An arginine projected from a helix at the binding site of the HMG box domain-containing protein of Rhizophagus irregularis, amid hydrophobic side chains, acidic residues and a proline-rich loop. A series of antibody Fv designs was compared against this surface. All structures, and the binding outcomes drawn from them, were computed rather than measured.

Target sequence: MQEIIEANRRTLRENIDQNRLEFFPPPTLDPVITLDRLSYVNRRHPRNKSVTGFGILRYYVSLQGQIINCDEAVVGRVATEVWKSATAAEKRDYTNLSNQVKALIASQNRS

Starting Fv: VH: QVQLVQSGAEVKKPGASVKVSCKAFGYTSTEYEIHWVRQAPGQGLEWVGWINMSYPITNYAQKFQGRVTMTRDTSISTAYMELSRLRSDDTAVYYCARKEVVRRFFEIWGQGTMVTVSS VL: DIQMTQSPSSVSASVGDRVTIACRASESIYENLNWYQQRPGKAPQLLIYAASKLASGVPSRFSGSGSGTDFTLTINSLQPEDFATYYCQQHLGSSFTFGGGTKLEIK

The predicted pose of the binder on its target:
């Protein structure tokens, strides 16, 4: 039970650390592509306040977690650890992207 | 082992459309995209666009907007690229290539499909 | 779109030579640059990713360097099988653009 969860957490974290350049900056900086990816993962159009830099990172961590068959609890822990250890510049790339996605959502809601 | 197998060569007249298929074989447990890249005879590689194989998100190069449509049939792991209003300068080999969403490279390529547009 | 400029367009060299190929992006792409090798009549094959990381099975005589806008592929001690065309490719923007290619001819 806990031994498998910790092994999966360690494996996922090591994979991200060894491939850091694939997560920082985000795999795409295009807010339209990002919004579409978030919409399909959530099976609905995301609300403005639900889009965060951490949320975008967590999505990409979840894709890596799928490769090694990690559950969402492990994905959540690893995403939190990676976010906490990220530099201010690394976080800024994600938060800037999230702000562009929020602006896109806001403009769609006005039309 | 993962492989991409494309449909056979096509000969088309100007103004027609062509639909090329790309079938994926082998195991995968992650989200991936099928990218299309073309190469006119004696020329370099030109990116056409991609389709996500898990959900119907597409992204097309601006040059091909309005003429290209990418679709998929997930039940047979097959992506399609349709190019309409063909011109002679669309004559090229069309490759499909697989990219996992989290990776930033095309490791697996199809064998290519020659599309010839001539009157 | 991010434009990729590749030089030279062709180079002639002998077995054992060192060859350097350059690639420039129109704006910073950080390390989001790949190199592909294409033999005549074949699909391209990944050679280098993330500017400097060798793909699986690629000989150590290949190396990549650079970040930002300026990138280099180096082939040390050319072998006969290195006769091919080489393409750089960026993967940061919303499009995936290639350089114009460099044809390597072995004398």
């Amino acid at each position: 039970m806990q031994e498998i969860i910790e092994a999966n957490r360690r494996t996922l974290r090591e994979n991200i650390d060894q491939n850091r350049l694939e997560f920082f900056p985000p795999p795409t900086l295009d807010p339209v592509i990002t919004l579409d990816r978030l919409s399909y993962v959530n099976r609905r159009h995301p609300r403005n306040k639900s889009v965060t830099g951490f949320g975008i990172l967590r999505y990409y961590v979840s894709l890596q977690g799928q490769i090694i068959n990690c559950d969402e609890a492990v994905v959540g822990r690893v995403a939190t650890e990676v976010w906490k250890s990220a530099t201010a510049a690394e976080k800024r790339d994600y938060t800037n992207l999230s702000n562009q996605v929020k602006a896109l959502i806001a403009s769609q809601n006005r039309s | 082992q993962v492989q991409l197998v494309q449909s056979g060569a096509e000969v088309k007249k100007p103004g027609a459309s062509v639909k090329v298929s790309c079938k994926a074989f082998g195991y995968t447990s992650t989200e991936y995209e099928i990218h299309w890249v073309r190469q006119a005879p004696g020329q370099g590689l030109e990116w056409v666009g991609w389709i996500n194989m898990s959900y119907p998100i597409t992204n097309y190069a601006q040059k091909f907007q309005g003429r290209v449509t990418m679709t998929r049939d997930t039940s047979i792991s097959t992506a399609y690229m349709e190019l309409s209003r063909l011109r002679s300068d669309d004559t090229a080999v069309y490759y499909c290539a697989r990219k996992e969403v989290v990776r930033r490279f095309f490791e697996i390529w199809g064998q290519g499909t020659m599309v010839t547009v001539s009157s | 779109d991010i434009q990729m400029t590749q030089s030279p367009s062709s180079v002639s060299a002998s077995v054992g030579d060192r060859v350097t190929i350059a690639c420039r992006a129109s704006e910073s792409i950080y390390e989001n640059l790949n190199w592909y090798q294409q033999r005549p009549g074949k699909a391209p094959q990944l050679l280098i990713y993330a500017a400097s990381k060798l793909a699986s099975g690629v000989p150590s005589r290949f190396s990549g360097s650079g970040s930002g806008t300026d990138f280099t592929l180096t082939i040390n001690s050319l072998q006969p099988e290195d006769f091919a065309t080489y393409y750089c490719q960026q993967h940061l923007g919303s499009s995936f653009t290639f350089g114009g290619g460099t044809k390597l001819e072995i004398k």

Binder residues are marked HC (heavy chain) or LC (light chain) and numbered sequentially along each chain; unmarked residues belong to the target. Each design was made from, and compared with, the best so far, termed the working design.

## Design 1

The HC E31→Y + HC Y55→I variant was predicted to bind far worse than the starting Fv. Both original residues had hydrogen-bonded to Y59, while HC E31 lay against L63 and HC Y55 against Y40. The variant could not be placed reliably on the target, so its contacts offered no explanation.

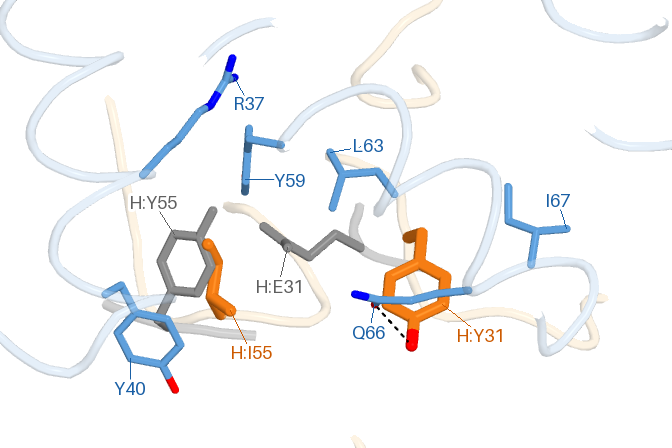
HC E31→Y + HC Y55→I near Y40, Y59 and L63, with old side chains gray, new ones orange and target residues blue. These views use one predicted model apiece and draw its polar contacts as dashes; some don't hold up in repeat predictions, and the text doesn't count them.

## Design 2

HC R104→Y + LC Y30→K greatly destabilized the modelled complex. In CDR-H3, HC R104 had donated hydrogen bonds to the backbone of L21, E22 and P25, and LC Y30 had rested on P25. No dependable binding geometry emerged. Tyrosine cannot reproduce arginine's array of donors, a plausible cause, although neither substitution was tested alone.

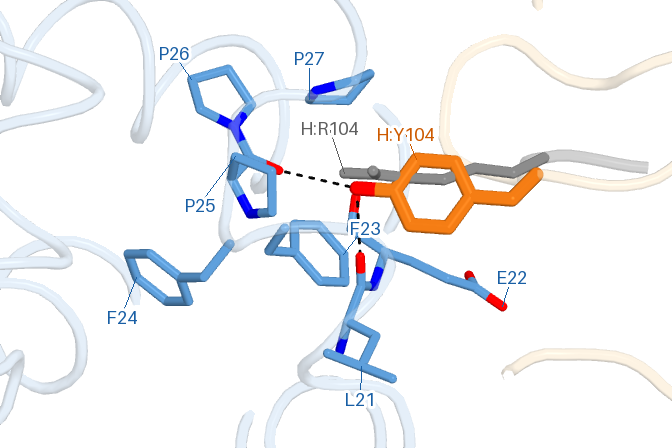
HC R104→Y beside the target segment from L21 to P27.

## Design 3

With HC N52→D + LC Y30→R in place, the Fv was expected to bind far better. HC N52 had lacked a steady partner, whereas the aspartate formed a salt bridge with R37, joining HC E33. The LC arginine exchanged packing against P25 for a salt bridge with D93. Elsewhere, contacts shifted in both directions. Better charge pairing probably explained the gain, and both substitutions entered the working design.

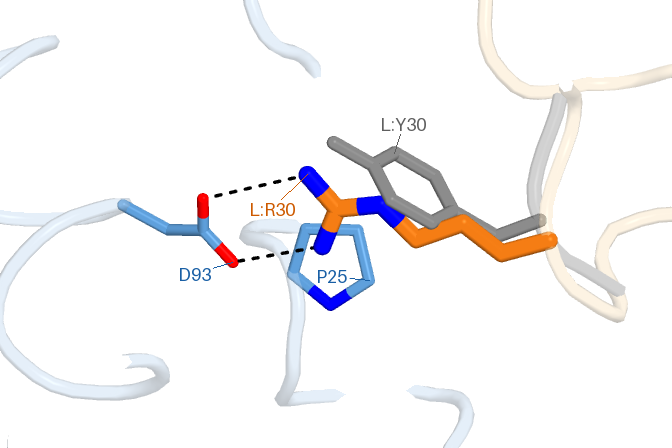
LC Y30→R with target P25 and D93.

## Design 4

Between the working design and the HC V101→W + HC V102→Y variant, the prediction favored the former by a wide margin. The two CDR-H3 valines had together covered F23, R37, Y60 and L63. Tryptophan spread across more of the surface but left R37, and tyrosine moved from F23 and L63 to I67. The large rings may have prevented the loop from seating closely.

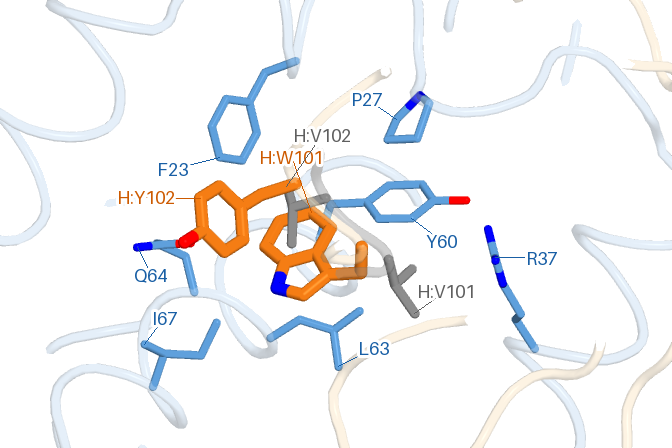
HC V101→W + HC V102→Y among target F23, R37, Y60, L63 and I67.

## Design 5

HC E33→V made the Fv a much looser predicted binder. The CDR-H1 glutamate had formed a salt bridge with R37, which the short, uncharged valine only grazed. The hydrogen bond from LC S94 to D30 also disappeared. HC D52 was apparently no substitute for this second acidic partner of R37.

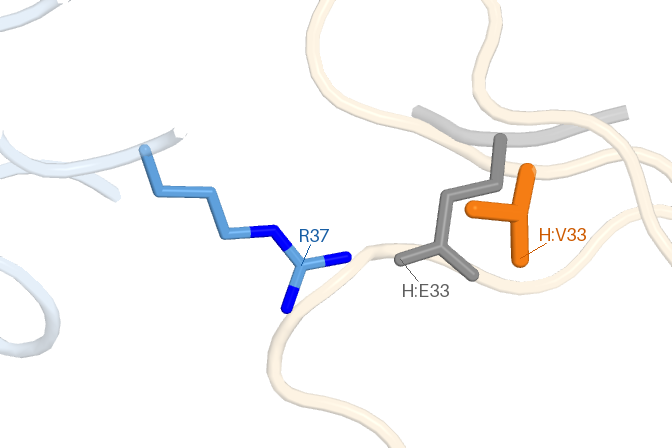
HC E33→V beside target R37.

## Design 6

The HC V101→D + LC L92→W variant was computed to bind worse, and in a different orientation. The aspartate left the valine's site at R37, Y60 and L63 to hydrogen-bond with S39 and pair with R43. Tryptophan occupied that vacated patch, whereas LC L92 had contacted L29. A charge may have been poorly suited to the largely hydrophobic site, but either substitution could have driven the rearrangement.

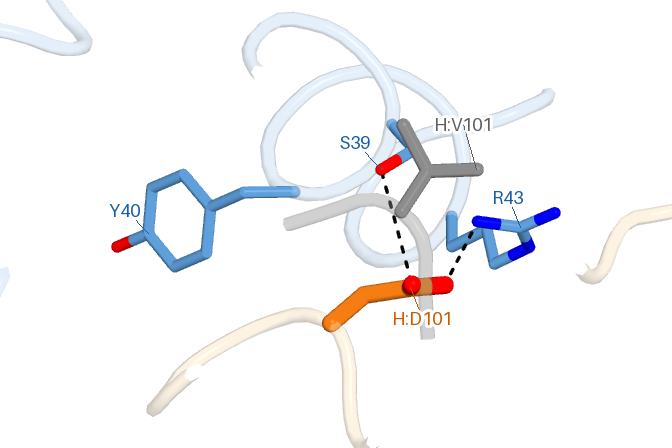
HC V101→D near target S39, Y40 and R43, with the old binder superposed on the new pose.

## Design 7

LC N32→A left the predicted stability of the complex essentially unchanged. The CDR-L1 asparagine had only brushed P25, and alanine made no consistent contact, so there was probably little to lose. The asparagine was retained.

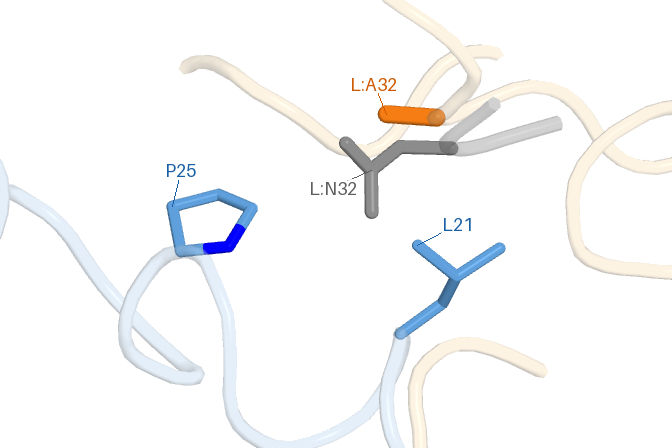
LC N32→A near target L21 and P25.

## Design 8

Carrying HC F105→R + LC F96→I, the Fv was predicted to bind better. HC F105 had scarcely reached E22, but arginine formed a salt bridge with it, and HC R103 regained a hydrogen bond to Q64. LC position 96 had no steady target contact before or after. The new charge pair was thus the likelier contributor, though it was not isolated. Both substitutions were carried forward.

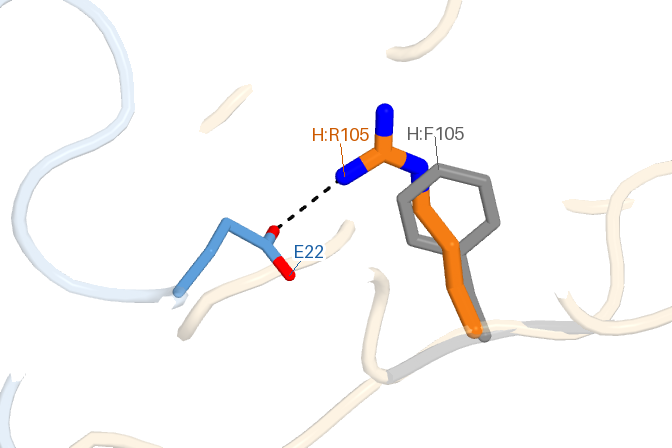
HC F105→R beside target E22.

## Design 9

Of the working design and its HC R103→N variant, neither was clearly the better predicted binder. Arginine had hydrogen-bonded to N15 and Q64, while the shorter asparagine made only glancing contact with E22. Those bonds seemed to contribute little, perhaps because water could replace them. The working design stood.

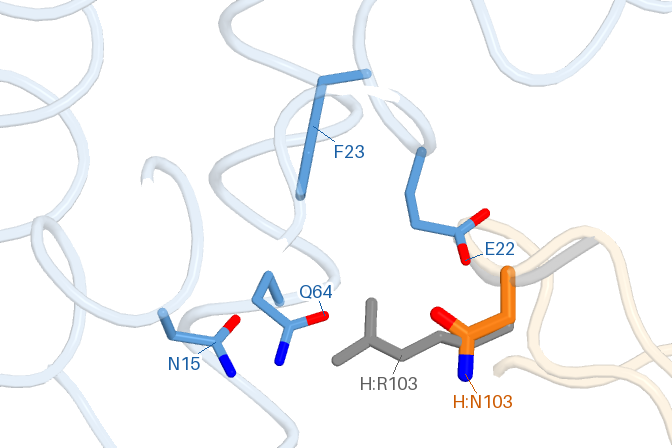
HC R103→N with target N15, E22, F23 and Q64.

## Design 10

HC Y55→W made modelled binding neither tighter nor looser. The CDR-H2 tyrosine had lain against Y40, V41 and R44, and tryptophan preserved the contacts with Y40 and R44. Either aromatic ring appeared to suit this surface, and the tyrosine was kept.

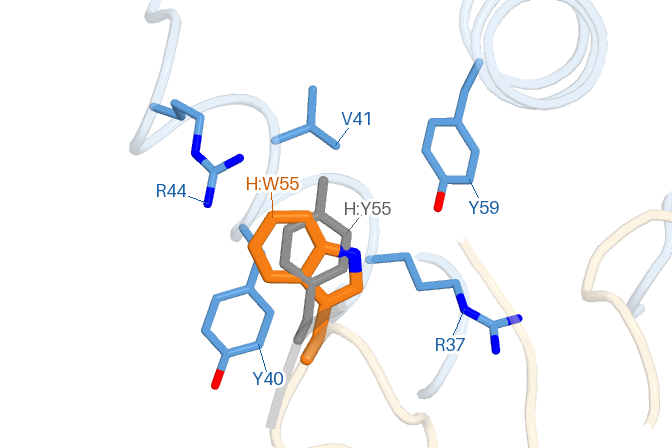
HC Y55→W near target Y40, V41 and R44.

## Design 11

The HC W50→Q + HC Y55→M variant was expected to bind worse. HC W50 had packed against I33, whereas glutamine only skimmed I33 and R37. Methionine kept Y40 but traded V41 and R44 for R37 and Y59, and other contacts lapsed, including that of HC I57 with Y40. Replacing two rigid rings with flexible side chains may have loosened CDR-H2 packing, though their separate effects were unresolved.

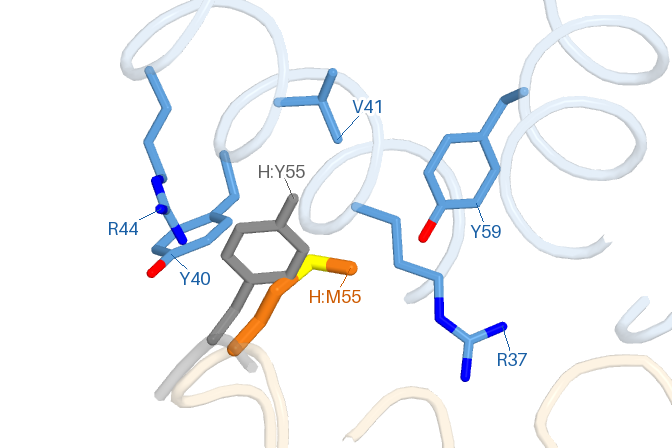
HC Y55→M among target R37, Y40, V41, R44 and Y59.

## Design 12

HC E100→L stabilized the computed complex. Glutamate and leucine alike made only marginal contact with I67, so direct contacts did not explain the result. Further along CDR-H3, HC R103 and HC R105 gained contacts with N19, while HC R104 gained P27 and lost its bond to the L21 backbone. The leucine may have acted by resettling the loop, and it joined the working design.

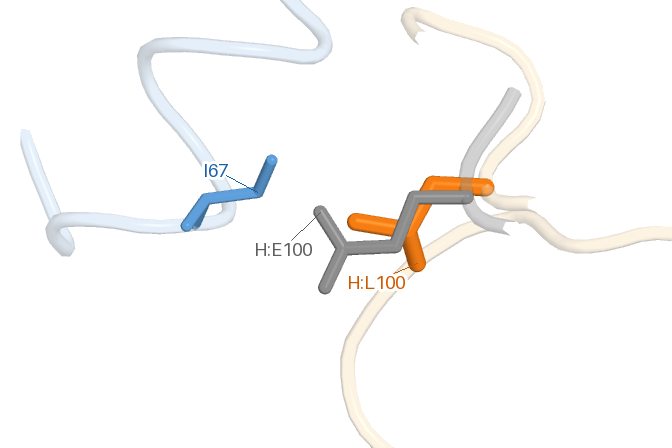
HC E100→L beside target I67.

## Design 13

With HC D52→E + LC R30→H, predicted binding was about the same. Glutamate preserved the salt bridge with R37, whereas histidine lost both the P25 contact and the bridge to D93. HC T30 gained hydrogen bonds to Q66 and the L63 backbone, while HC R103 lost its bridge to E22. The D93 pairing was therefore either minor or offset by other changes. Neither substitution was adopted.

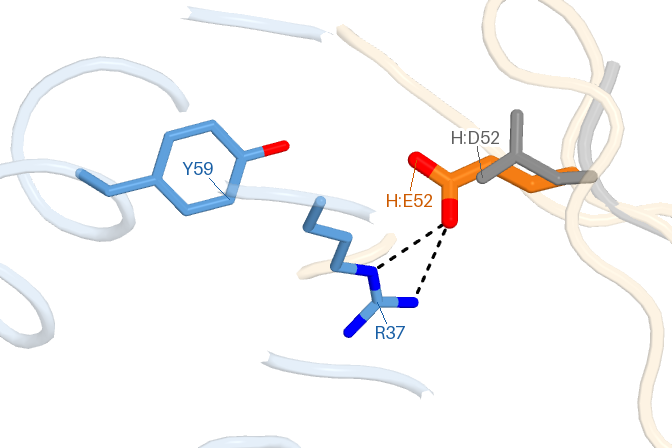
HC D52→E with target R37 and Y59.

## Design 14

Between the HC W50→I + LC K53→Q variant and the working design, the latter was the better predicted binder. Isoleucine failed to maintain the tryptophan's contact with I33, and glutamine lost the lysine's faint contact with Q18. Packing around E22 also diminished. Together with design 11, this suggested that reaching I33 required a large side chain, although both tests included a second substitution.

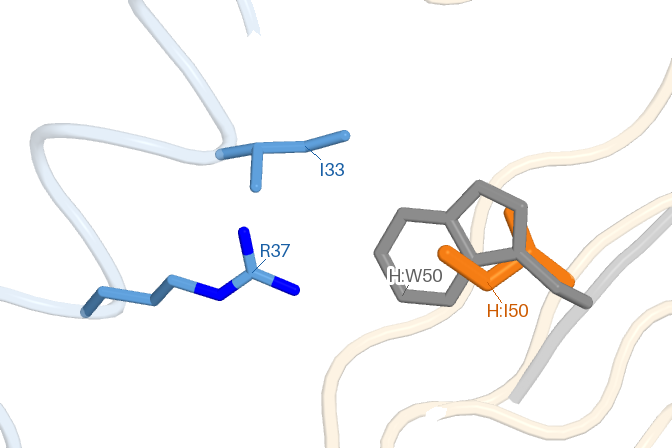
HC W50→I near target I33 and R37.

## Design 15

HC I57→E + HC R104→W made the Fv a far looser binder in the prediction. HC I57 had rested on D36 and Y40, while HC R104 had contacted E22 and P27 and hydrogen-bonded to the P26 backbone. The variant's placement was too uncertain to assign contacts. Repulsion between glutamate and D36, and loss of the arginine's hydrogen bonding, were both possible causes.

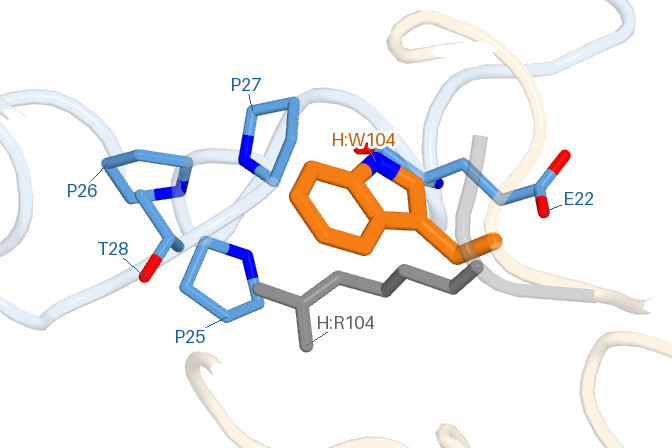
HC R104→W near target E22 and P25 to T28, with the variant superposed on the earlier design's pose.

## Preferences of the site

Design 12 was the best overall and was predicted to bind far better than the starting Fv. It carried HC N52→D + HC E100→L + HC F105→R + LC Y30→R + LC F96→I.

Final Fv: VH: QVQLVQSGAEVKKPGASVKVSCKAFGYTSTEYEIHWVRQAPGQGLEWVGWIDMSYPITNYAQKFQGRVTMTRDTSISTAYMELSRLRSDDTAVYYCARKLVVRRRFEIWGQGTMVTVSS VL: DIQMTQSPSSVSASVGDRVTIACRASESIRENLNWYQQRPGKAPQLLIYAASKLASGVPSRFSGSGSGTDFTLTINSLQPEDFATYYCQQHLGSSITFGGGTKLEIK

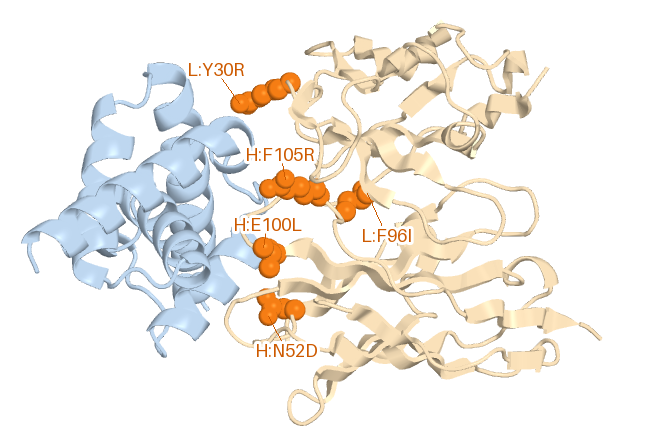
The final complex, with the target pale blue, the binder pale orange and side chains that differ from the start as orange spheres.

The predictions favored complementary charges at R37 and E22. R37 was best met by HC E33, whose importance was tested directly, together with an acid at HC position 52, where either length appeared acceptable. E22 and the adjoining proline-rich loop favored arginines at HC positions 104 and 105, on the evidence of paired substitutions. Hydrophobic contact came from compact valines at HC positions 101 and 102 against Y60 and L63, HC W50 against I33, and HC I57 and an aromatic ring at HC position 55 against Y40. Leucine was preferred to glutamate at HC position 100, while HC position 103 and LC positions 30 and 32 tolerated some variation.

The predictions argued against removing the charge of HC E33 and, less separably, against aromatic replacements for HC R104, smaller residues at HC position 50, bulky rings in place of the two valines, and acids at HC positions 57 or 101.